Engineer: The target is 30S ribosomal protein S8 from Chytridiomycetes, with this sequence: MAPIYHLCSHIENSYRSQMRRIAVPYSKTNKAICAVLYEEGFISSLTTGDESGPFDRGYMVPITPDNVAQRRLWLDLKYRSGISALTQMKVISKPSRRVHASFEELRAIAAANRAGPLLKPQLAGQITIVDTPYGIVELKDALSKEVGGEVLCTVL

The starting minibinder is: DEVTKEEIEDAYFELWSLLEYILDNDDITDEELERLYKSAKEHVDFLKENPDEFKEFMKENGYDDDDEKDEDDIQDLYKRFKKAEELYIRVFQ

Structure prediction before any mutation:
Amino acid sequence: MAPIYHLCSHIENSYRSQMRRIAVPYSKTNKAICAVLYEEGFISSLTTGDESGPFDRGYMVPITPDNVAQRRLWLDLKYRSGISALTQMKVISKPSRRVHASFEELRAIAAANRAGPLLKPQLAGQITIVDTPYGIVELKDALSKEVGGEVLCTVL
Amino acid sequence: DEVTKEEIEDAYFELWSLLEYILDNDDITDEELERLYKSAKEHVDFLKENPDEFKEFMKENGYDDDDEKDEDDIQDLYKRFKKAEELYIRVFQ
């Protein structure tokens, strides 16, 4: 699994510092998580780029051995009247302790019920990011596909 | 001269990207594997040669937070490097 612990802490700390644009390491996992953040309204944009900044919109730069190390994901952080769109981003599944949830367990937490010690009820405004056979998706999308998965993190 | 925080951060993030390409790319060529492994090894050596700076970087990024303290990402990083090294050795012996 890619290092989502750093991703979560970096985004959370960047919001606390009132940053407007930040870079995170490029990985398939980070890109998928950040795409969910964008779709759910926790960030205002997600753009690939390199150390120098985001690439121009509309240009696809393929990942190659020559550019893979320098590739970054650029996030524009979102504020409404000075209030951060994201207040918490907490890792659930860790390499030392993986957290998997069945479809039924995911349904339970979406209905605001506890499904286990590490599967707490989902709060209002919170999302849960799950790694499923269909990719990394938000809890509601996992439920629509009737699948369980590895519970990566929660975002509030 | 002391190593900058940006150099440590870049080496750490670049190492993750290199290892993902090596280990998750079923179509990697032998030439690509050699080039990328050697780059990954240089990044690992750099981090190991600068342990105090690396520790400080990890601390600044919340890895020492007691509620979320988990050193597993660092250990997982080195395990992934070892897997890439084993692959390199198998191909280039």

Analyst: All structures and binding outcomes here are computed predictions, with nothing measured in an experiment.

Engineer: The first trial is Tyr21Thr, in the binder's first helix. How does it fare?

Analyst: It is expected to be a weaker binder than the start, which stays as the reference, our best design so far. Neither can be placed reliably on the target, so contacts cannot explain the difference.

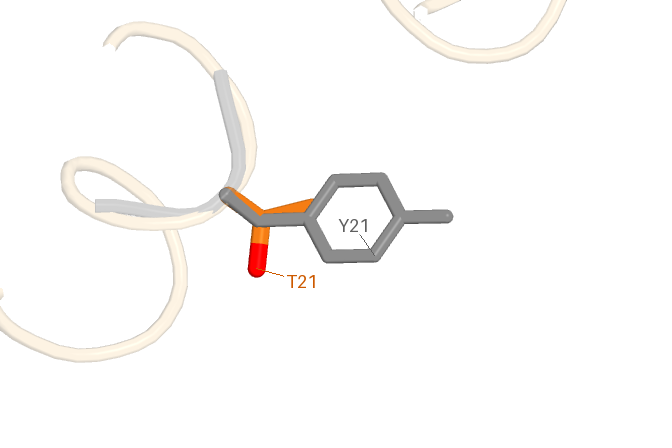
Close-up of Tyr21Thr, with the old binder laid onto the new pose and no target residue near enough to draw; close-ups show old side chains in gray, new ones in orange and target residues in blue. Throughout, dashed lines are the polar contacts of just the one model drawn; the text counts only contacts that most of the models share.

Engineer: What about Glu20Asp, next door?

Analyst: This is expected to be a stronger binder, and it becomes the reference. Where the placement was uncertain before, Asp20 now rests against target Ser27 and hydrogen-bonds to the backbone of Lys28. Aspartate keeps the charge on a shorter, less flexible arm, which may suit that backbone contact.

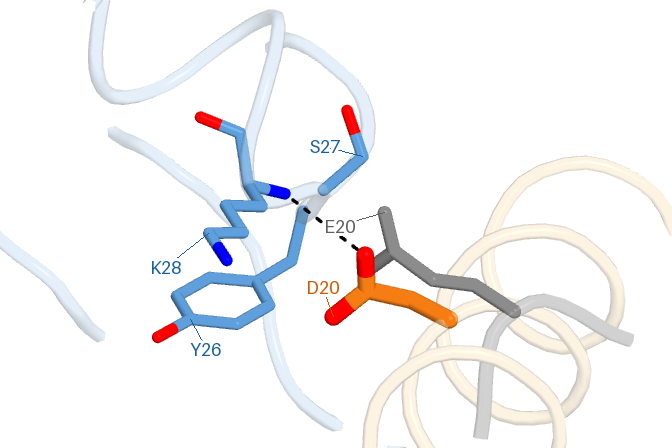
Close-up of Glu20Asp with target Tyr26, Ser27 and Lys28.

Engineer: What happens with Trp16Ile in the first helix and Arg80Tyr in the fourth?

Analyst: Together they give what is expected to be a much stronger binder, and both enter the reference. Trp16 touched target Pro3 and Pro25, while Ile16 keeps only Pro25. Arg80 had no consistent partner, but Tyr80 lies against target Met1, Ala2 and Pro3. Binder Ser17 gains a hydrogen bond to the target's Tyr26 backbone, binder Phe57 meets target His6, and a backbone bond to target Asn13 passes from binder Gly62 to Asn61. The smaller isoleucine may leave room for tyrosine to cover the target's nonpolar N-terminus, though neither edit can be credited alone.

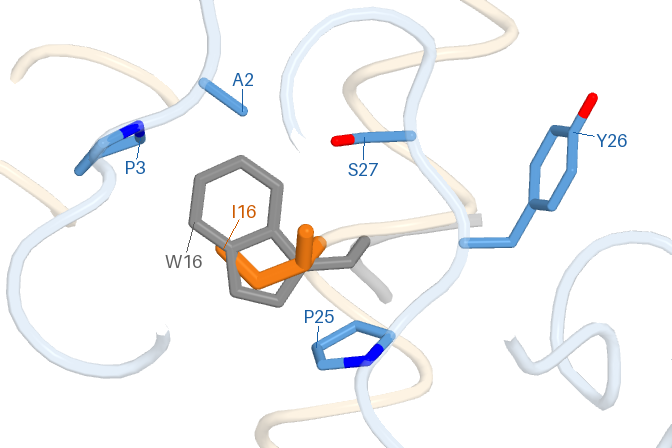
Close-up of Trp16Ile with target Ala2, Pro3, Pro25, Tyr26 and Ser27.

Engineer: And Asp20Glu, putting glutamate back in this setting?

Analyst: A much weaker binder is expected. Glu20 keeps the contact with target Ser27 and the bond to the Lys28 backbone, and also leans on Lys28, but binder Asn61 loses its backbone bond to target Asn13. Both comparisons favor aspartate, so the extra length may shift how the binder sits.

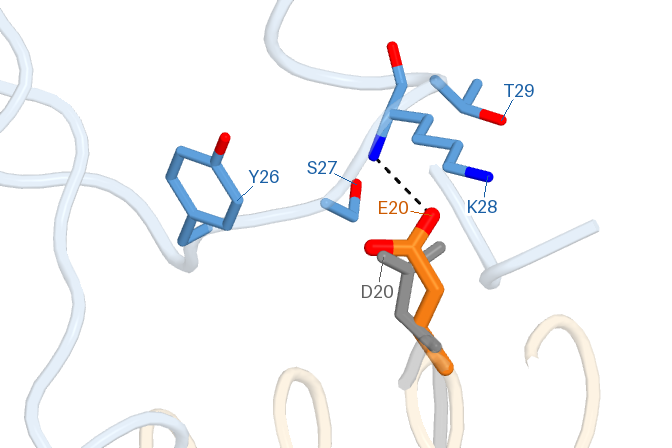
Close-up of Asp20Glu with target Tyr26, Ser27, Lys28 and Thr29.

Engineer: What does Phe13Ser do in the first helix?

Analyst: Predicted binding is about unchanged, so the reference keeps Phe13. Its ring touches target His6, Val24, Pro25 and Arg72, whereas serine reaches only Pro25, and binder Asn61 again loses its bond to target Asn13. The contacts do not explain why so much can go at so little cost.

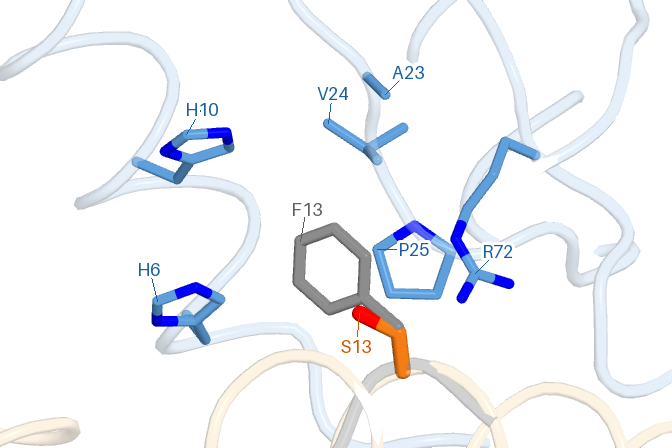
Close-up of Phe13Ser with target His6, Val24, Pro25 and Arg72.

Engineer: How about Tyr12Arg in the first helix with Tyr63His in a loop?

Analyst: The pair is expected to make a weaker binder. Arg12 keeps the tyrosine's contact with target His6 and adds a hydrogen bond to it. His63 touches target Glu12 and Arg16, giving up Tyr63's contacts with Ser9 and Lys90 and its bond to the Val91 backbone. Histidine's shorter reach could matter, but the edits cannot be separated.

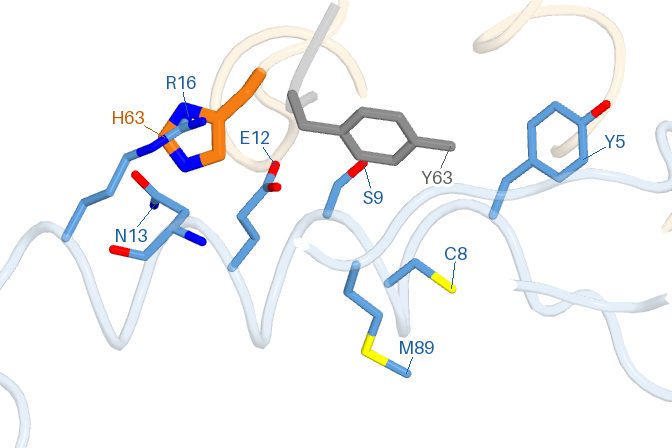
Close-up of Tyr63His with target Ser9, Glu12, Arg16 and Met89.

Engineer: What comes of Leu18Arg, in the first helix?

Analyst: That variant is expected to be a far weaker binder. Both side chains touch target Ala69, whose methyl group offers a charge nothing to pair with. Binder Glu14 also ends up near target Glu51, a like charge. These drawbacks may outweigh new contacts from binder Arg35 to target Asp66 and binder Asp76 to target Arg98.

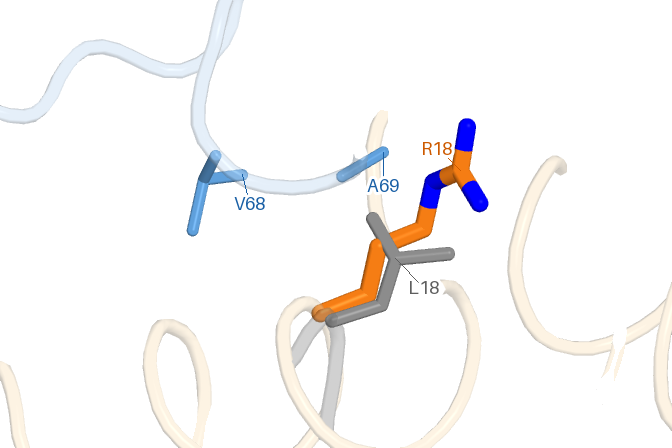
Close-up of Leu18Arg with target Val68 and Ala69.

Engineer: And Gly62Asn, in the loop?

Analyst: It is expected to bind about as well as the reference, which stays. Either residue only grazes target Ser9 and Asn13, so the position seems peripheral. Binder Tyr63 picks up a contact with target Arg16, to no evident benefit.

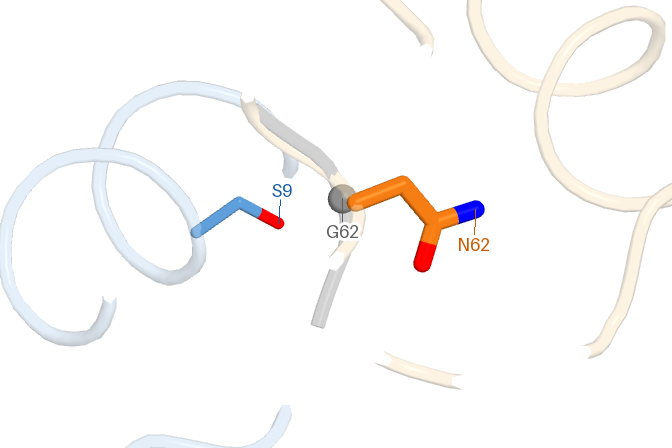
Close-up of Gly62Asn with target Ser9.

Engineer: What does position 13 make of Phe13Leu?

Analyst: The expectation is a much weaker binder. Leucine keeps target Pro25 and Arg72 but loses His6 and Val24. Serine lost those too without harm, so that cannot be the whole reason. Perhaps the branched side chain alters the fit, since binder Glu14 again approaches the like-charged target Glu51.

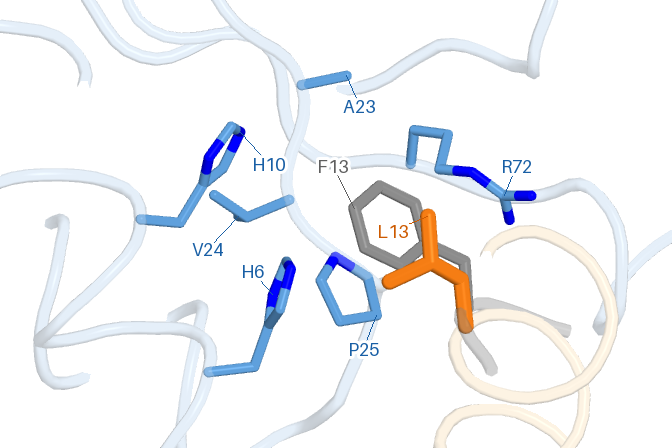
Close-up of Phe13Leu with target His6, Val24, Pro25 and Arg72.

Engineer: What about Asp73Ile, in the fourth helix?

Analyst: It yields what is expected to be a stronger binder, and Ile73 joins the reference. Asp73 touched target Tyr5, bonded to it through the backbone and formed a salt bridge with Lys94. Isoleucine keeps only the Tyr5 contact, but a nonpolar side chain plausibly suits that ring better. Binder Tyr63 now reaches Tyr5 too, and binder Asp65 takes over the salt bridge to Lys94.

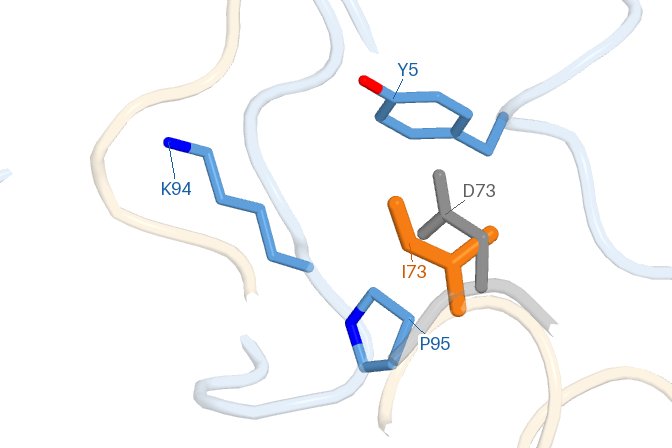
Close-up of Asp73Ile with target Tyr5, Lys94 and Pro95.

Engineer: And Asp76Glu, a turn further along?

Analyst: Here a weaker binder is expected. Both acids touch target Pro3 and Pro95 and pair with Arg98. Elsewhere, binder Phe13 leaves target Ala23, Ser17 loses its bond to the target's Arg71 backbone, and Asp65 no longer nestles against target Lys94. Accommodating the longer acid may nudge the binder out of position.

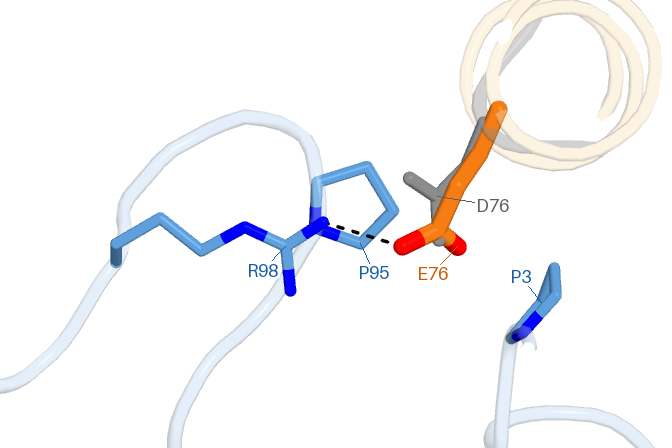
Close-up of Asp76Glu with target Pro3, Pro95 and Arg98.

Engineer: How does Ser17Trp fare in the first helix?

Analyst: It is expected to be a far weaker binder. Ser17 sits against target Val68 and hydrogen-bonds to the backbones of Tyr26 and Arg71, whereas the tryptophan variant has no dependable placement. A bulky ring probably cannot fit where that small hydroxyl does.

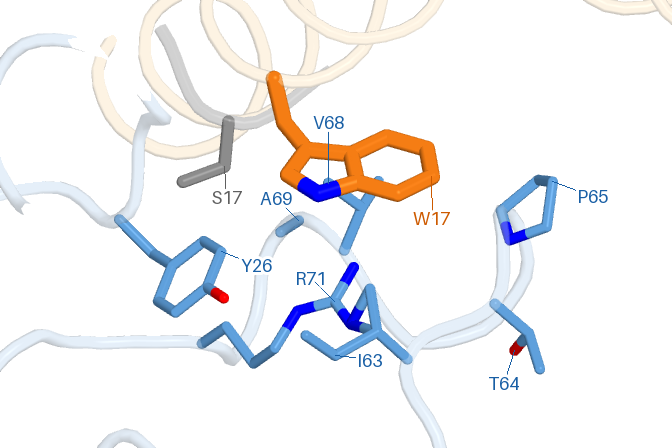
Close-up of Ser17Trp with target Tyr26, Val68, Ala69 and Arg71.

Engineer: What if Asn61Leu, in the loop, is combined with Asp76Glu?

Analyst: The combination is expected to be a much weaker binder. Asn61 only brushed target Asn13, while Leu61 touches His6 and His10 and makes backbone bonds to Ser9 and Asn13. However, Glu76 keeps only target Pro95, losing Pro3 and the Arg98 salt bridge. Binder Phe13, Glu60 and Glu68 lose contacts with target Ala23, Asn13 and Ser96, respectively. The drop exceeds that for Asp76Glu alone, suggesting that leucine adds a cost in this pairing.

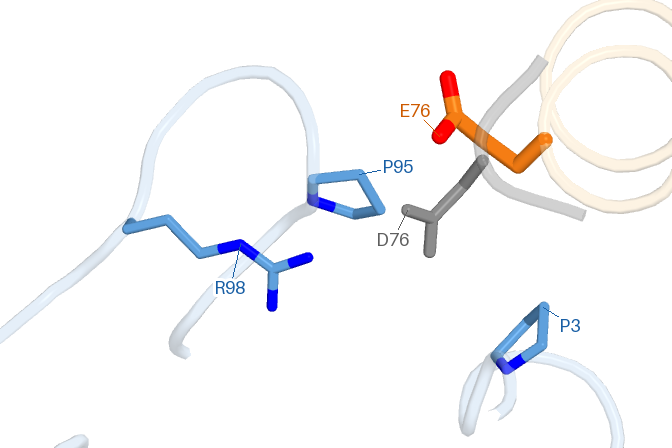
Close-up of Asp76Glu, made alongside Asn61Leu, with target Pro3, Pro95 and Arg98.

Engineer: And Leu18Gln with Asp72Glu, in the first and fourth helices?

Analyst: Again a far weaker binder is expected, and its placement becomes uncertain. In the reference, Leu18 contacts target Ala69, and Asp72 just skims target Pro95 and Ser96. Harm from a polar residue at 18 would agree with the arginine result, but this trial cannot assign the blame.

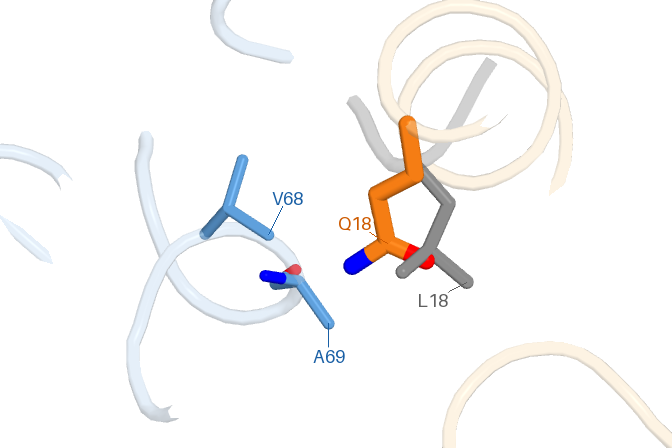
Close-up of Leu18Gln, with the variant laid onto the earlier design's pose, beside target Val68 and Ala69.

Engineer: What about Asp10Asn in the first helix with Gly62Ala in the loop?

Analyst: Expected binding stays about level, and neither edit is kept. The original residues have no lasting target contact, while Asn10 grazes target Arg72 and Ala62 grazes target Ser9. Both seem marginal. Binder Ser17 loses its bond to target Arg71 and Asp65 its salt bridge to target Lys94, without evident cost.

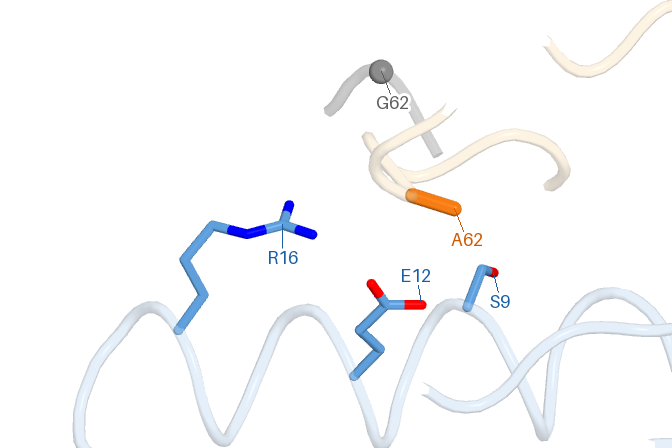
Close-up of Gly62Ala, with the old binder laid onto the new pose, beside target Ser9, Glu12 and Arg16.

Engineer: What does Glu68Arg do in that loop?

Analyst: It is expected to be a weaker binder. Glu68 lies along target Lys94, Pro95 and Ser96, hydrogen-bonding to Ser96's backbone and side chain. Arg68 loses those bonds and touches target Tyr5 and Lys94, bringing positive charges together. Repulsion and the lost bonds are plausible causes.

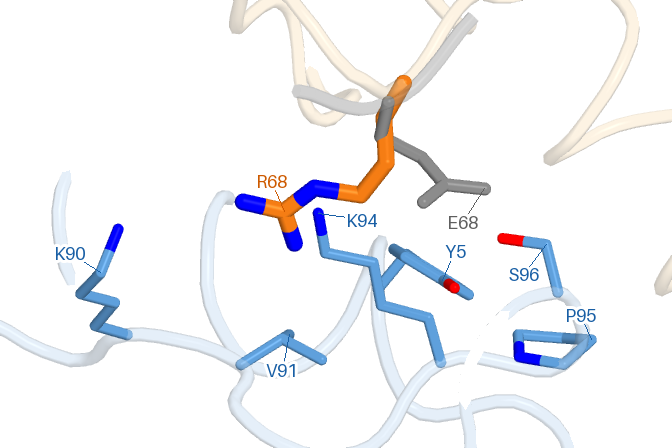
Close-up of Glu68Arg with target Tyr5, Lys94, Pro95 and Ser96.

Engineer: How about Asp72Trp, in the fourth helix?

Analyst: A weaker binder is the expected result. Aspartate hardly reaches target Pro95 and Ser96, while tryptophan lies against Tyr5, Lys94 and Pro95. Yet binder Tyr63 loses target Tyr5 and Ser9, and binder Asp65 loses its close fit against Lys94. The large ring may be displacing the binder's loop.

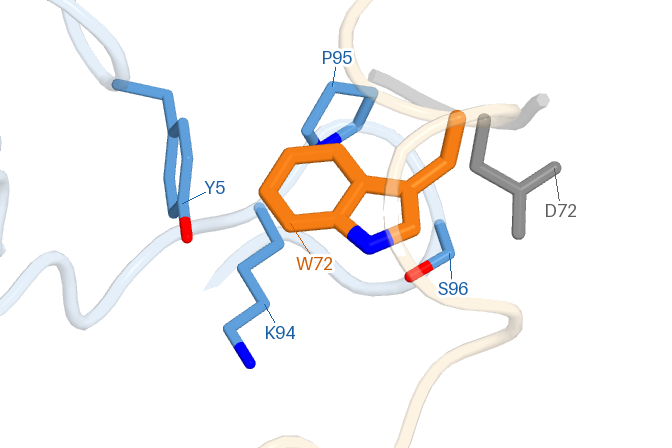
Close-up of Asp72Trp with target Tyr5, Lys94, Pro95 and Ser96.

Engineer: And Tyr63Arg, in the loop?

Analyst: It is expected to be an equally strong binder, or nearly so, and the reference stands. Tyr63 touches target Tyr5, Cys8, Ser9 and Glu12 and bonds to the backbones of Met89 and Val91. Arginine keeps only Glu12 but forms a salt bridge with it, which may offset those losses and that of binder Leu77's contact with target Pro3.

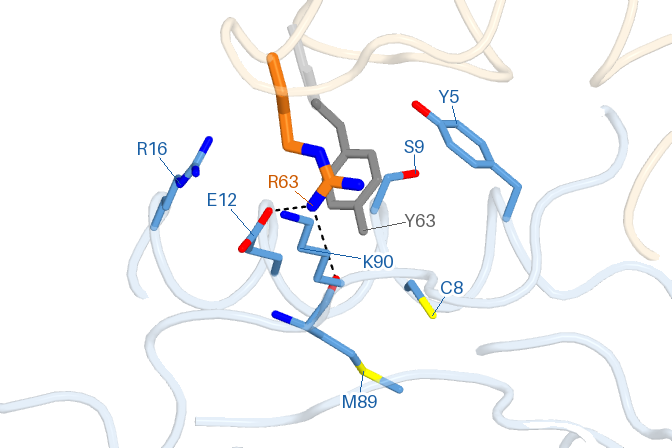
Close-up of Tyr63Arg with target Tyr5, Cys8, Ser9, Glu12 and Met89.

Engineer: Which design is best overall?

Analyst: The one carrying Trp16Ile, Glu20Asp, Asp73Ile and Arg80Tyr. It is expected to be a much stronger binder than the start, with a confidently modelled interface: DEVTKEEIEDAYFELISLLDYILDNDDITDEELERLYKSAKEHVDFLKENPDEFKEFMKENGYDDDDEKDEDIIQDLYKYFKKAEELYIRVFQ

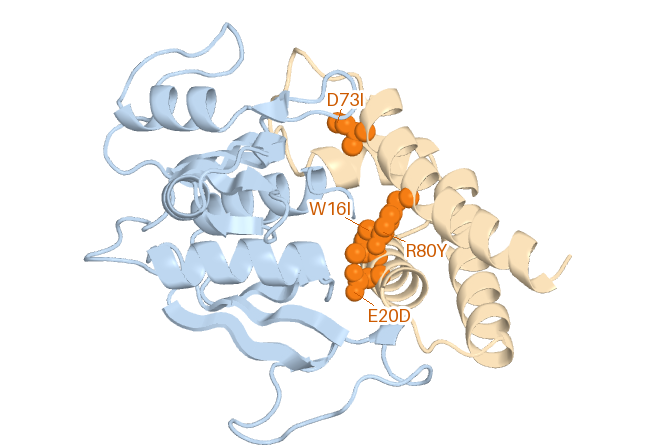
The whole final complex, with the target in pale blue, the binder in pale orange and side chains that differ from the start as orange spheres.

Engineer: What does this target want from a binder?

Analyst: Along the binder's first helix, the predictions favor a small hydrogen-bonding Ser17 against the target's Tyr26 and Arg71 backbones, nonpolar Leu18 by target Ala69, and short, acidic Asp20 at the target's Lys28 backbone. Ile16 on target Pro25 and Tyr80 over the target's N-terminus are favored as a pair.

In the fourth helix and preceding loop, they favor nonpolar Ile73 against target Tyr5, with acids facing the target's basic stretch: Glu68 by Lys94 and Ser96, and Asp76 by Arg98. Position 63 accepts tyrosine or an arginine paired with target Glu12, position 13 accepts phenylalanine or serine, and position 62 tolerates modest changes.

They disfavor tryptophan at 17 or 72, arginine at 18 or 68, leucine at 13, and longer acids at 20 or 76. Extra contact at one position is no advantage in these predictions if the rest of the interface loses its fit.